Tuning a minibinder against a Spo0A homolog

The target is the stage 0 sporulation protein A homolog from Oscillospiraceae, possibly just one domain of it. All structures and binding effects described here are predicted by computation, and none has been measured.

Target sequence: MDKTLIISGSEQAATLLTNLMKSYCSSQITVASSGNEARRLINRTEFDIAIISTPLPDEFGSDLAAAISERSSTGVLLICKADIADELSEKLEVCGVCVLAKPLNKTLFYHTLKMLQATRARMMNVMKEYSKLQTKIEEARLVNRAKCILIQYLKLTEPQAHRYIEKQAMDQRLSKTEVAQNILKTYEQ

Starting binder: GRRRGRRGRRRARRAARRRARFYRFVSRRFTAMVLNGGDRDSAARLLSLIERAQRRILAIPDFTPAHLKALLFYRSMRDVVLAAYRASS

Predicted structure:
């Protein structure tokens, strides 16, 4: 956990949260004093954890929490008055936002951070594996398109087109994807 | 009127409220366990409730990355409760 965003219109709340975070881990802490500032920072920097102390001067903060959670793997914690915490939890739990009531219990705060950190790590792993699969699918599409061209223009069967691409990759010391790209460049001009 | 449509919307609203109360119920039981401790039986029951929460999130129509994050958060909660269950031999 390298980067923490604390979002609070209250200097007192920002100081409290900063001190709690320093006790939890050695994180680079950035403080935003409004929802607009937080939105600008999120666009430029990926944070591991975002902590929102509601209300903010320019918006309440629950919509901001949901937006951060939807767009990224960032762990999101929203802190609010006790009398609305149950209502906000009903809205935000399925959006991946954790809600804690004021006043903060230190033990519960640290457990919540640990769970958000573990959740983020799992989310990043899933996104990494998905990205690897997407790359493999796109490479297979290119090879299949190249095979179709070889079948159409050189009258090869599919197994023959497959072997042609394999042999070219071996002979030219290129990947099958690179050979496919060369075939597409040659015939789709 | 669309009598069945009106009854269907009312039934859907009641179901949504029950689902929301269910998730809050799970979270409050987890909070109580963290703050006050729990025995092996209460941890086992909480593990079952967490699994039910995950199944309900998986069943949400038009599943989104935010829903996935919530699902994985319940997995993290499960790991904490399971550790407590195993420690309470």

The 89-residue binder engages the target through its first and third helices. The first runs past the acidic target residues Asp86, Glu90 and Glu93 and on to Leu108. The third lies against target Val94 and the helix bearing Met115, Thr119, Arg122 and Met123. Each step mutates the current lead, initially this design, and is judged against it.

Step 1. Problem: Binder Ala66 touches target Glu70 and Cys95, while binder Leu72 touches target Arg122 and Met123. What does A66G/L72F do? Solution: The modelled interface improves, and both mutations are kept. Gly66 forms backbone hydrogen bonds with target Glu70 and Gly96, and Phe72 additionally reaches target Thr119 and Val126. Closer backbone approach and broader coverage could each contribute.

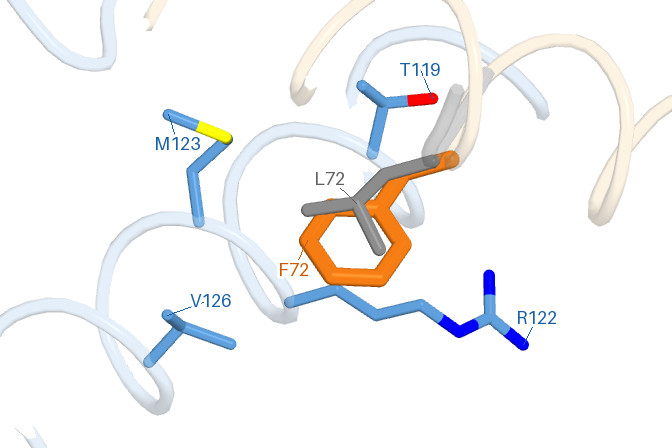
L72F beside target Thr119, Arg122, Met123 and Val126, with the old side chain gray, the new one orange and target residues blue. Only one of the repeated predictions is pictured each time, with dashes for its possible hydrogen bonds; a bond that most other predictions lack is treated as absent in the text.

Step 2. Problem: Binder Leu68 and Val80 rest against target Met123 and Met115, respectively. How does L68T/V80A fare? Solution: The pair is predicted to be strongly deleterious. Both contacts persist, but smaller side chains probably bury the methionines less well.

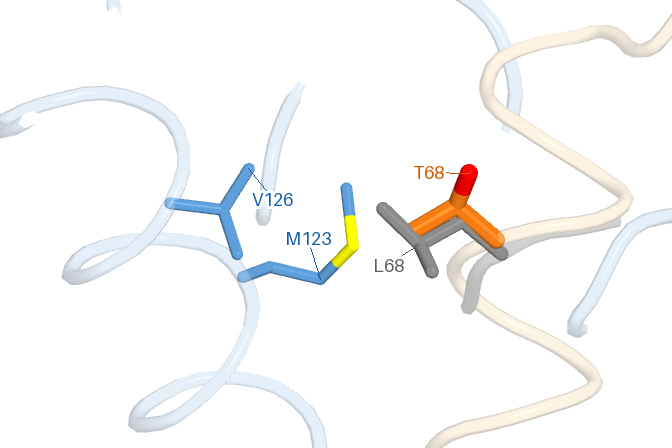
L68T near target Met123 and Val126.

Step 3. Problem: Binder Lys69 hydrogen-bonds to the backbone of target Ser69, Ser72 and Thr74. What follows from K69Q? Solution: The change is predicted to be neutral, so the lead stands. Glutamine loses Thr74 but keeps the other backbone bonds and adds one to the Ser69 side chain, perhaps compensating.

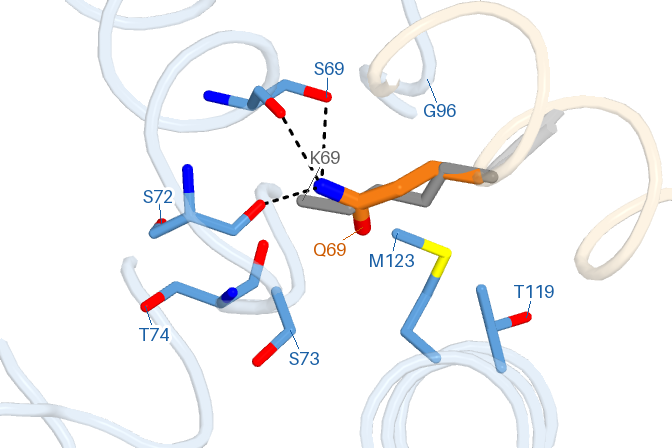
K69Q beside target Ser69, Ser72 and Thr74.

Step 4. Problem: Binder Val34 meets target Leu108 and His111, and binder Val80 meets target Met115. What about V34E/V80L? Solution: The modelled interface deteriorates sharply, leaving no reliable pose. Charge beside a leucine or crowding at Met115 could be responsible.

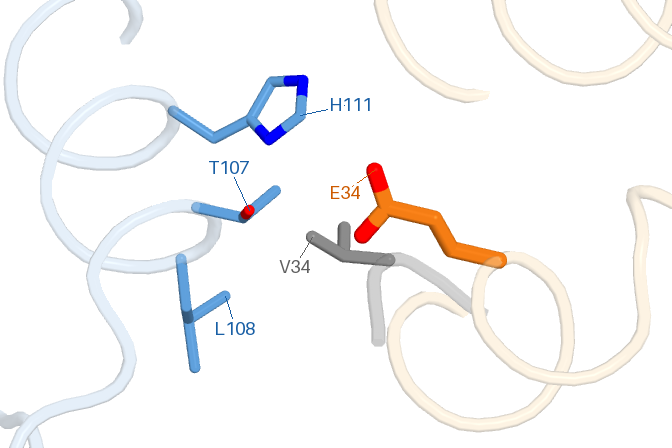
V34E near target Thr107, Leu108 and His111.

Step 5. Problem: Binder Ala20 touches target Glu90, and binder Phe72 spans target Thr119, Arg122, Met123 and Val126. What does A20V/F72A do? Solution: The predicted effect is severely deleterious, with no dependable placement of the binder. Losing the ring plausibly uncovers that patch, though the bulkier valine may also matter.

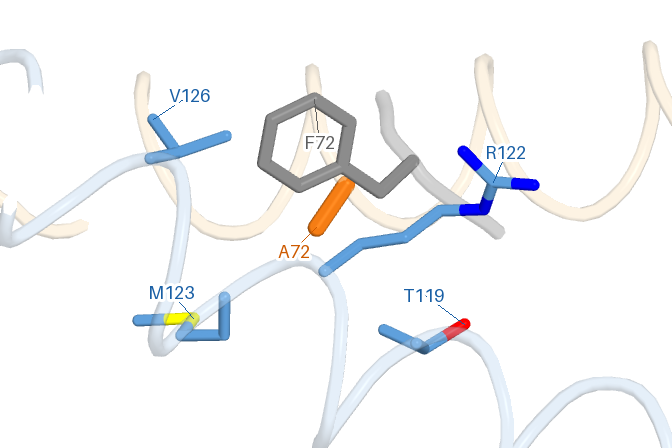
F72A facing target Thr119, Arg122, Met123 and Val126.

Step 6. Problem: Binder Gly66 bonds to target Glu70 and Gly96, and binder Lys69 to the backbone around target Ser72. How does G66R/K69R compare? Solution: The modelled interface is about as good, and the lead is unchanged. Arg66 trades the glycine's bonds for contact with target Cys95. Arg69 still bonds to target Ser69 and Ser72, apparently standing in for lysine.

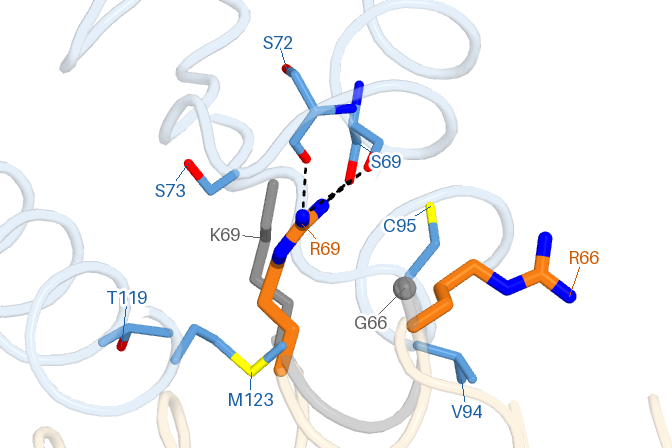
G66R/K69R near target Ser69, Ser72, Val94 and Cys95.

Step 7. Problem: Binder Tyr23 leans on target Val94. What happens with Y23D? Solution: The modelled interface deteriorates. Aspartate gives up that nonpolar contact and sits near target Glu93, where like charges probably repel.

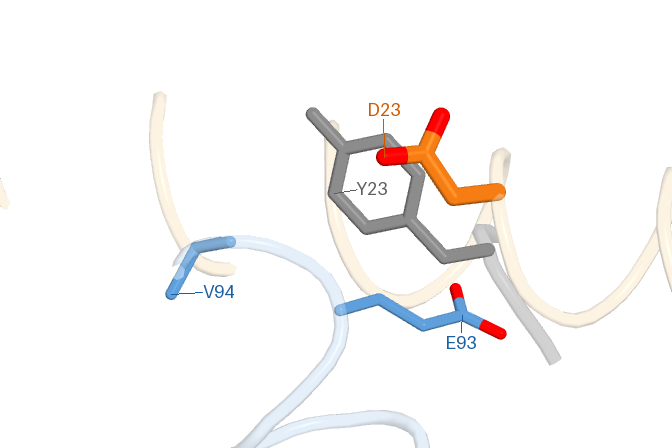
Y23D beside target Glu93 and Val94.

Step 8. Problem: Binder Phe72 covers the target patch from Thr119 to Val126. What is the effect of F72Q? Solution: It is predicted to be highly deleterious, and no convincing pose emerges. A flexible polar amide seems a poor substitute for a broad nonpolar ring.

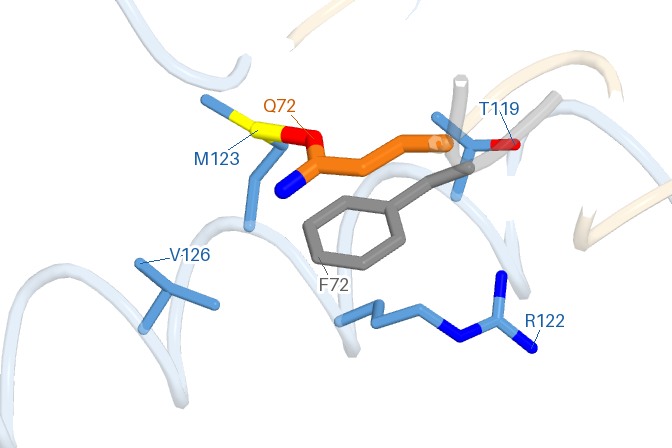
F72Q facing target Thr119, Arg122, Met123 and Val126.

Step 9. Problem: Binder Gly66 bonds to target Glu70 and Gly96, while binder Phe73 nestles against target Cys98, Met115 and Leu116. How does G66N/F73Y fare? Solution: The combination is predicted to be deleterious. Asn66 bonds to the backbone of target Cys95 instead, and Tyr73 keeps the ring's contacts. The added hydroxyl may suit these nonpolar surroundings poorly, but either mutation could be the cause.

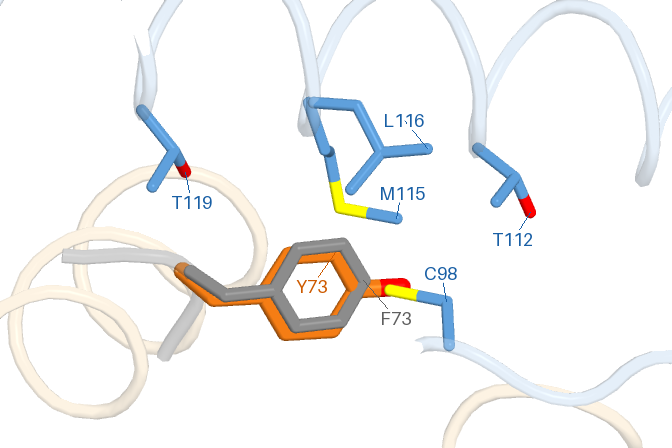
F73Y near target Cys98, Met115 and Leu116.

Step 10. Problem: Binder Phe72 touches target Thr119, Arg122, Met123 and Val126. What does the reversion F72L do? Solution: The modelled interface deteriorates. Leucine retains only Arg122 and Met123, suggesting that the ring's wider reach matters. This isolates a predicted benefit of phenylalanine, which step 1 could not.

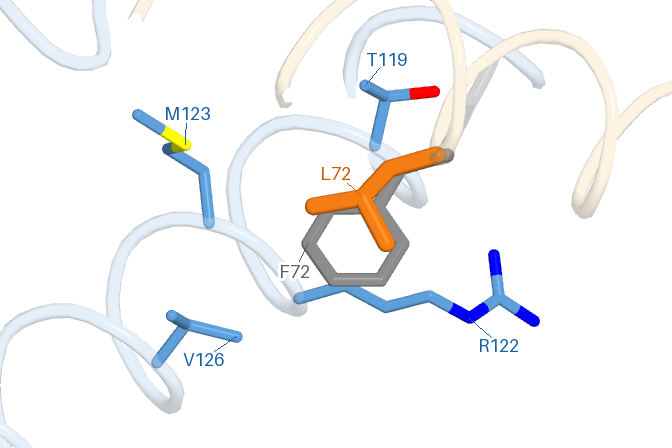
F72L beside target Thr119, Arg122, Met123 and Val126.

Step 11. Problem: Binder Ala20 lies against target Glu90, and binder Phe30 against target Met115. What comes of A20Q/F30L? Solution: A large deterioration is predicted, without a trustworthy pose. Glutamine may crowd Glu90, or leucine may cover Met115 inadequately.

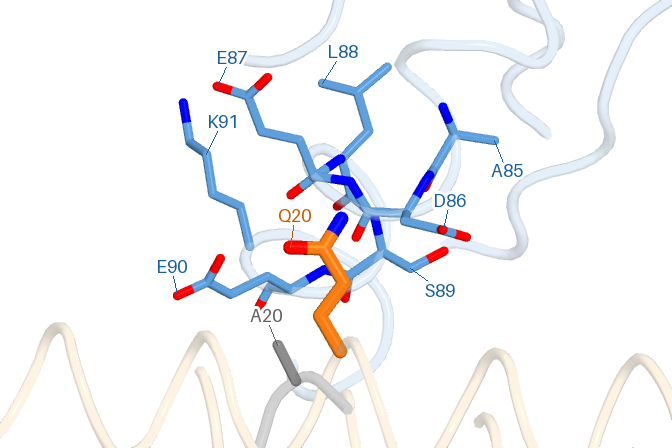
A20Q overlaid on the earlier design's pose, near target Asp86, Ser89 and Glu90.

Step 12. Problem: Binder Ser76 touches target Met115 and hydrogen-bonds to target Arg122. What does S76A bring? Solution: The mutation is predicted to be beneficial and joins the lead. Ala76 keeps the Met115 contact, although the hydrogen bond goes, as does binder Asp79's salt bridge to Arg122. Alanine's helix preference and nonpolar methyl may outweigh those losses.

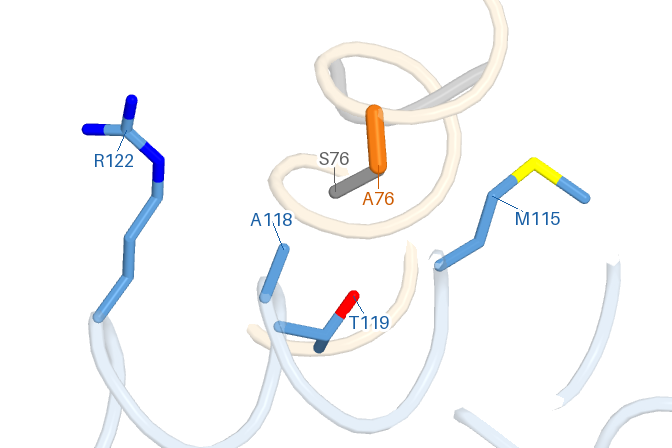
S76A near target Met115, Ala118, Thr119 and Arg122.

Step 13. Problem: Binder Gly66 now only grazes target Val94, Cys95 and Gly96, while binder Phe73 still meets target Cys98, Met115 and Leu116. How does G66Q/F73S compare? Solution: The modelled interface deteriorates greatly, and the pose becomes uncertain. Serine probably leaves the ring's nonpolar site unfilled, though its effect is not separated from glutamine's.

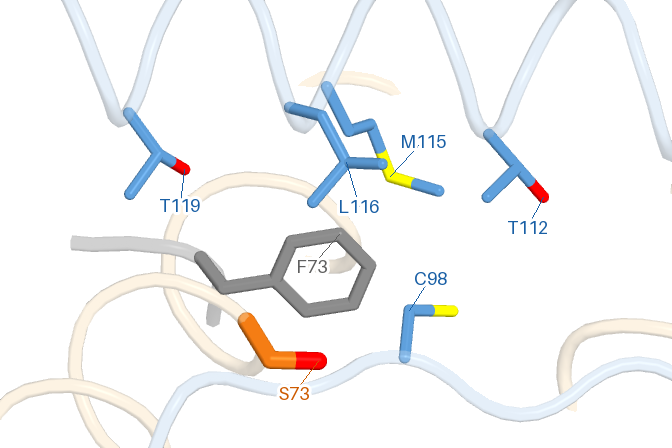
F73S overlaid on the earlier design's pose, near target Cys98, Met115 and Leu116.

Step 14. Problem: Binder Lys69 bonds to target Ser69, Ser72 and Thr74 and now also touches target Thr119. What does K69Q do in this lead? Solution: Here it is predicted to be deleterious. Glutamine loses Thr74, Thr119 and Gly96, along with the bond to the Ser69 side chain. Lysine may have had more to lose than in step 3, so a mutation's effect can depend on its background.

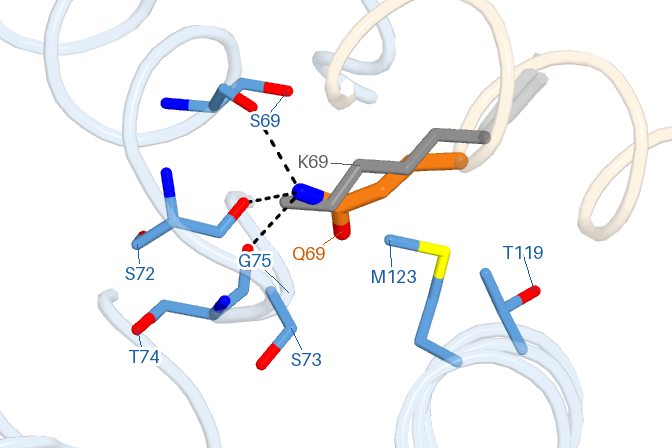
K69Q beside target Ser69, Ser72, Thr74 and Thr119.

Step 15. Problem: Binder Gly5 sits in a loop with no persistent target contact. What does G5S do? Solution: The predicted effect is neutral, and the lead stays. Serine also makes no lasting contact, which likely explains the indifference.

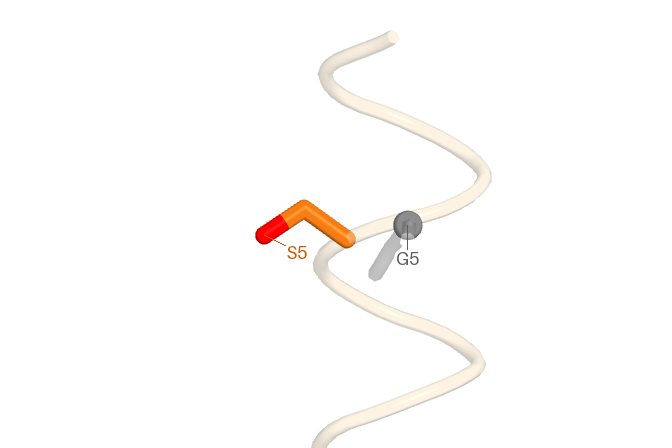
G5S, with no target residue close enough to draw.

Step 16. Problem: Binder Lys69 bonds to the backbone around target Ser72, and binder Ala70 touches target Val94. How does K69Q/A70G fare? Solution: The modelled interface deteriorates. Gln69 again misses target Thr74, and Gly70 only brushes Val94. Since K69Q alone had a similar predicted effect, glycine's share is unclear.

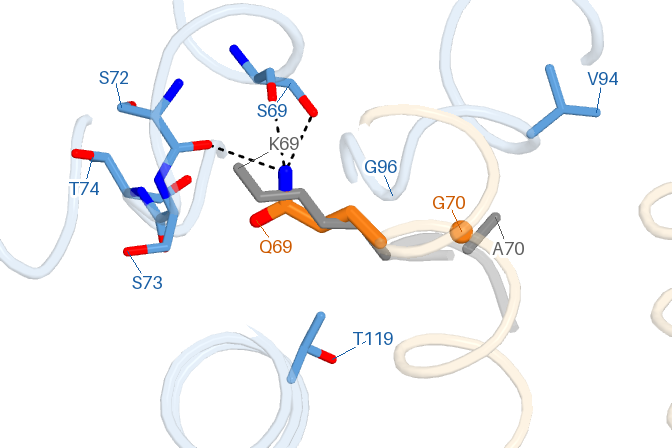
K69Q/A70G near target Ser69, Ser72, Thr74 and Val94.

Step 17. Problem: Binder Tyr23 rests against target Val94. What follows from Y23I? Solution: The modelled interface improves, making this the current lead. Ile23 contacts target Glu93 instead, while binder Arg24 gains a salt bridge to Glu93 and a hydrogen bond to target Ser89. A compact, uncharged side chain may let this helix settle more favorably.

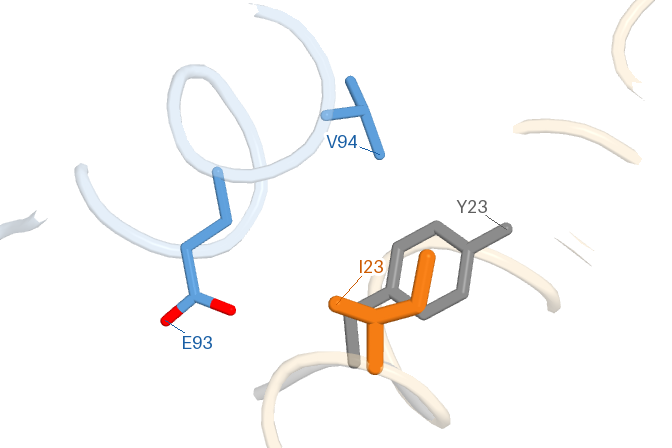
Y23I beside target Glu93 and Val94.

Step 18. Problem: Binder Phe30 lies against target Met115. What does F30H do? Solution: It is predicted to be strongly deleterious. Histidine still touches Met115, so the contacts alone do not explain this; its smaller, more polar ring may suit the site poorly.

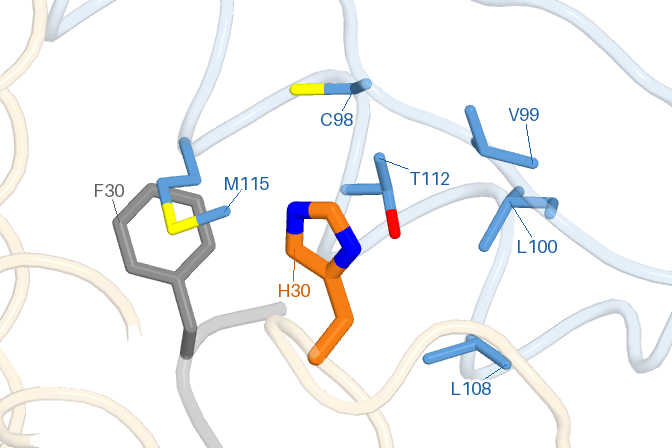
F30H, with the old binder overlaid on the new pose, near target Leu108, Thr112 and Met115.

The best design carries Y23I/A66G/L72F/S76A. Its interface is modelled with confidence and is predicted to be far better than the starting one.

Final binder: GRRRGRRGRRRARRAARRRARFIRFVSRRFTAMVLNGGDRDSAARLLSLIERAQRRILAIPDFTPGHLKALFFYRAMRDVVLAAYRASS

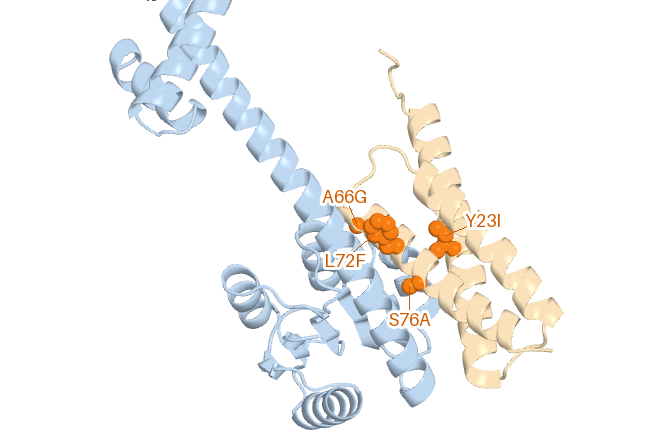
The final complex, with the target pale blue, the binder pale orange and side chains that differ from the start as orange spheres.

The predictions favor nonpolar coverage of the target helix from Met115 to Val126. On the binder, that means phenylalanine at 30 and 72, alanine rather than serine at 76, and probably Phe73, Leu68 and Val80, which were changed only in paired mutations. Lysine at binder position 69 suits the backbone around target Ser72, while Gly66 is compatible but not shown to be essential. Facing the target's acidic patch, the models favor uncharged Ile23, with Arg24 and Arg28 supplying salt bridges.

They disfavor negative charge beside target Glu93 and smaller or more polar replacements for the binder's interface phenylalanines. Enlarging binder Ala20 or charging binder Val34 also looks risky, although neither was tested alone.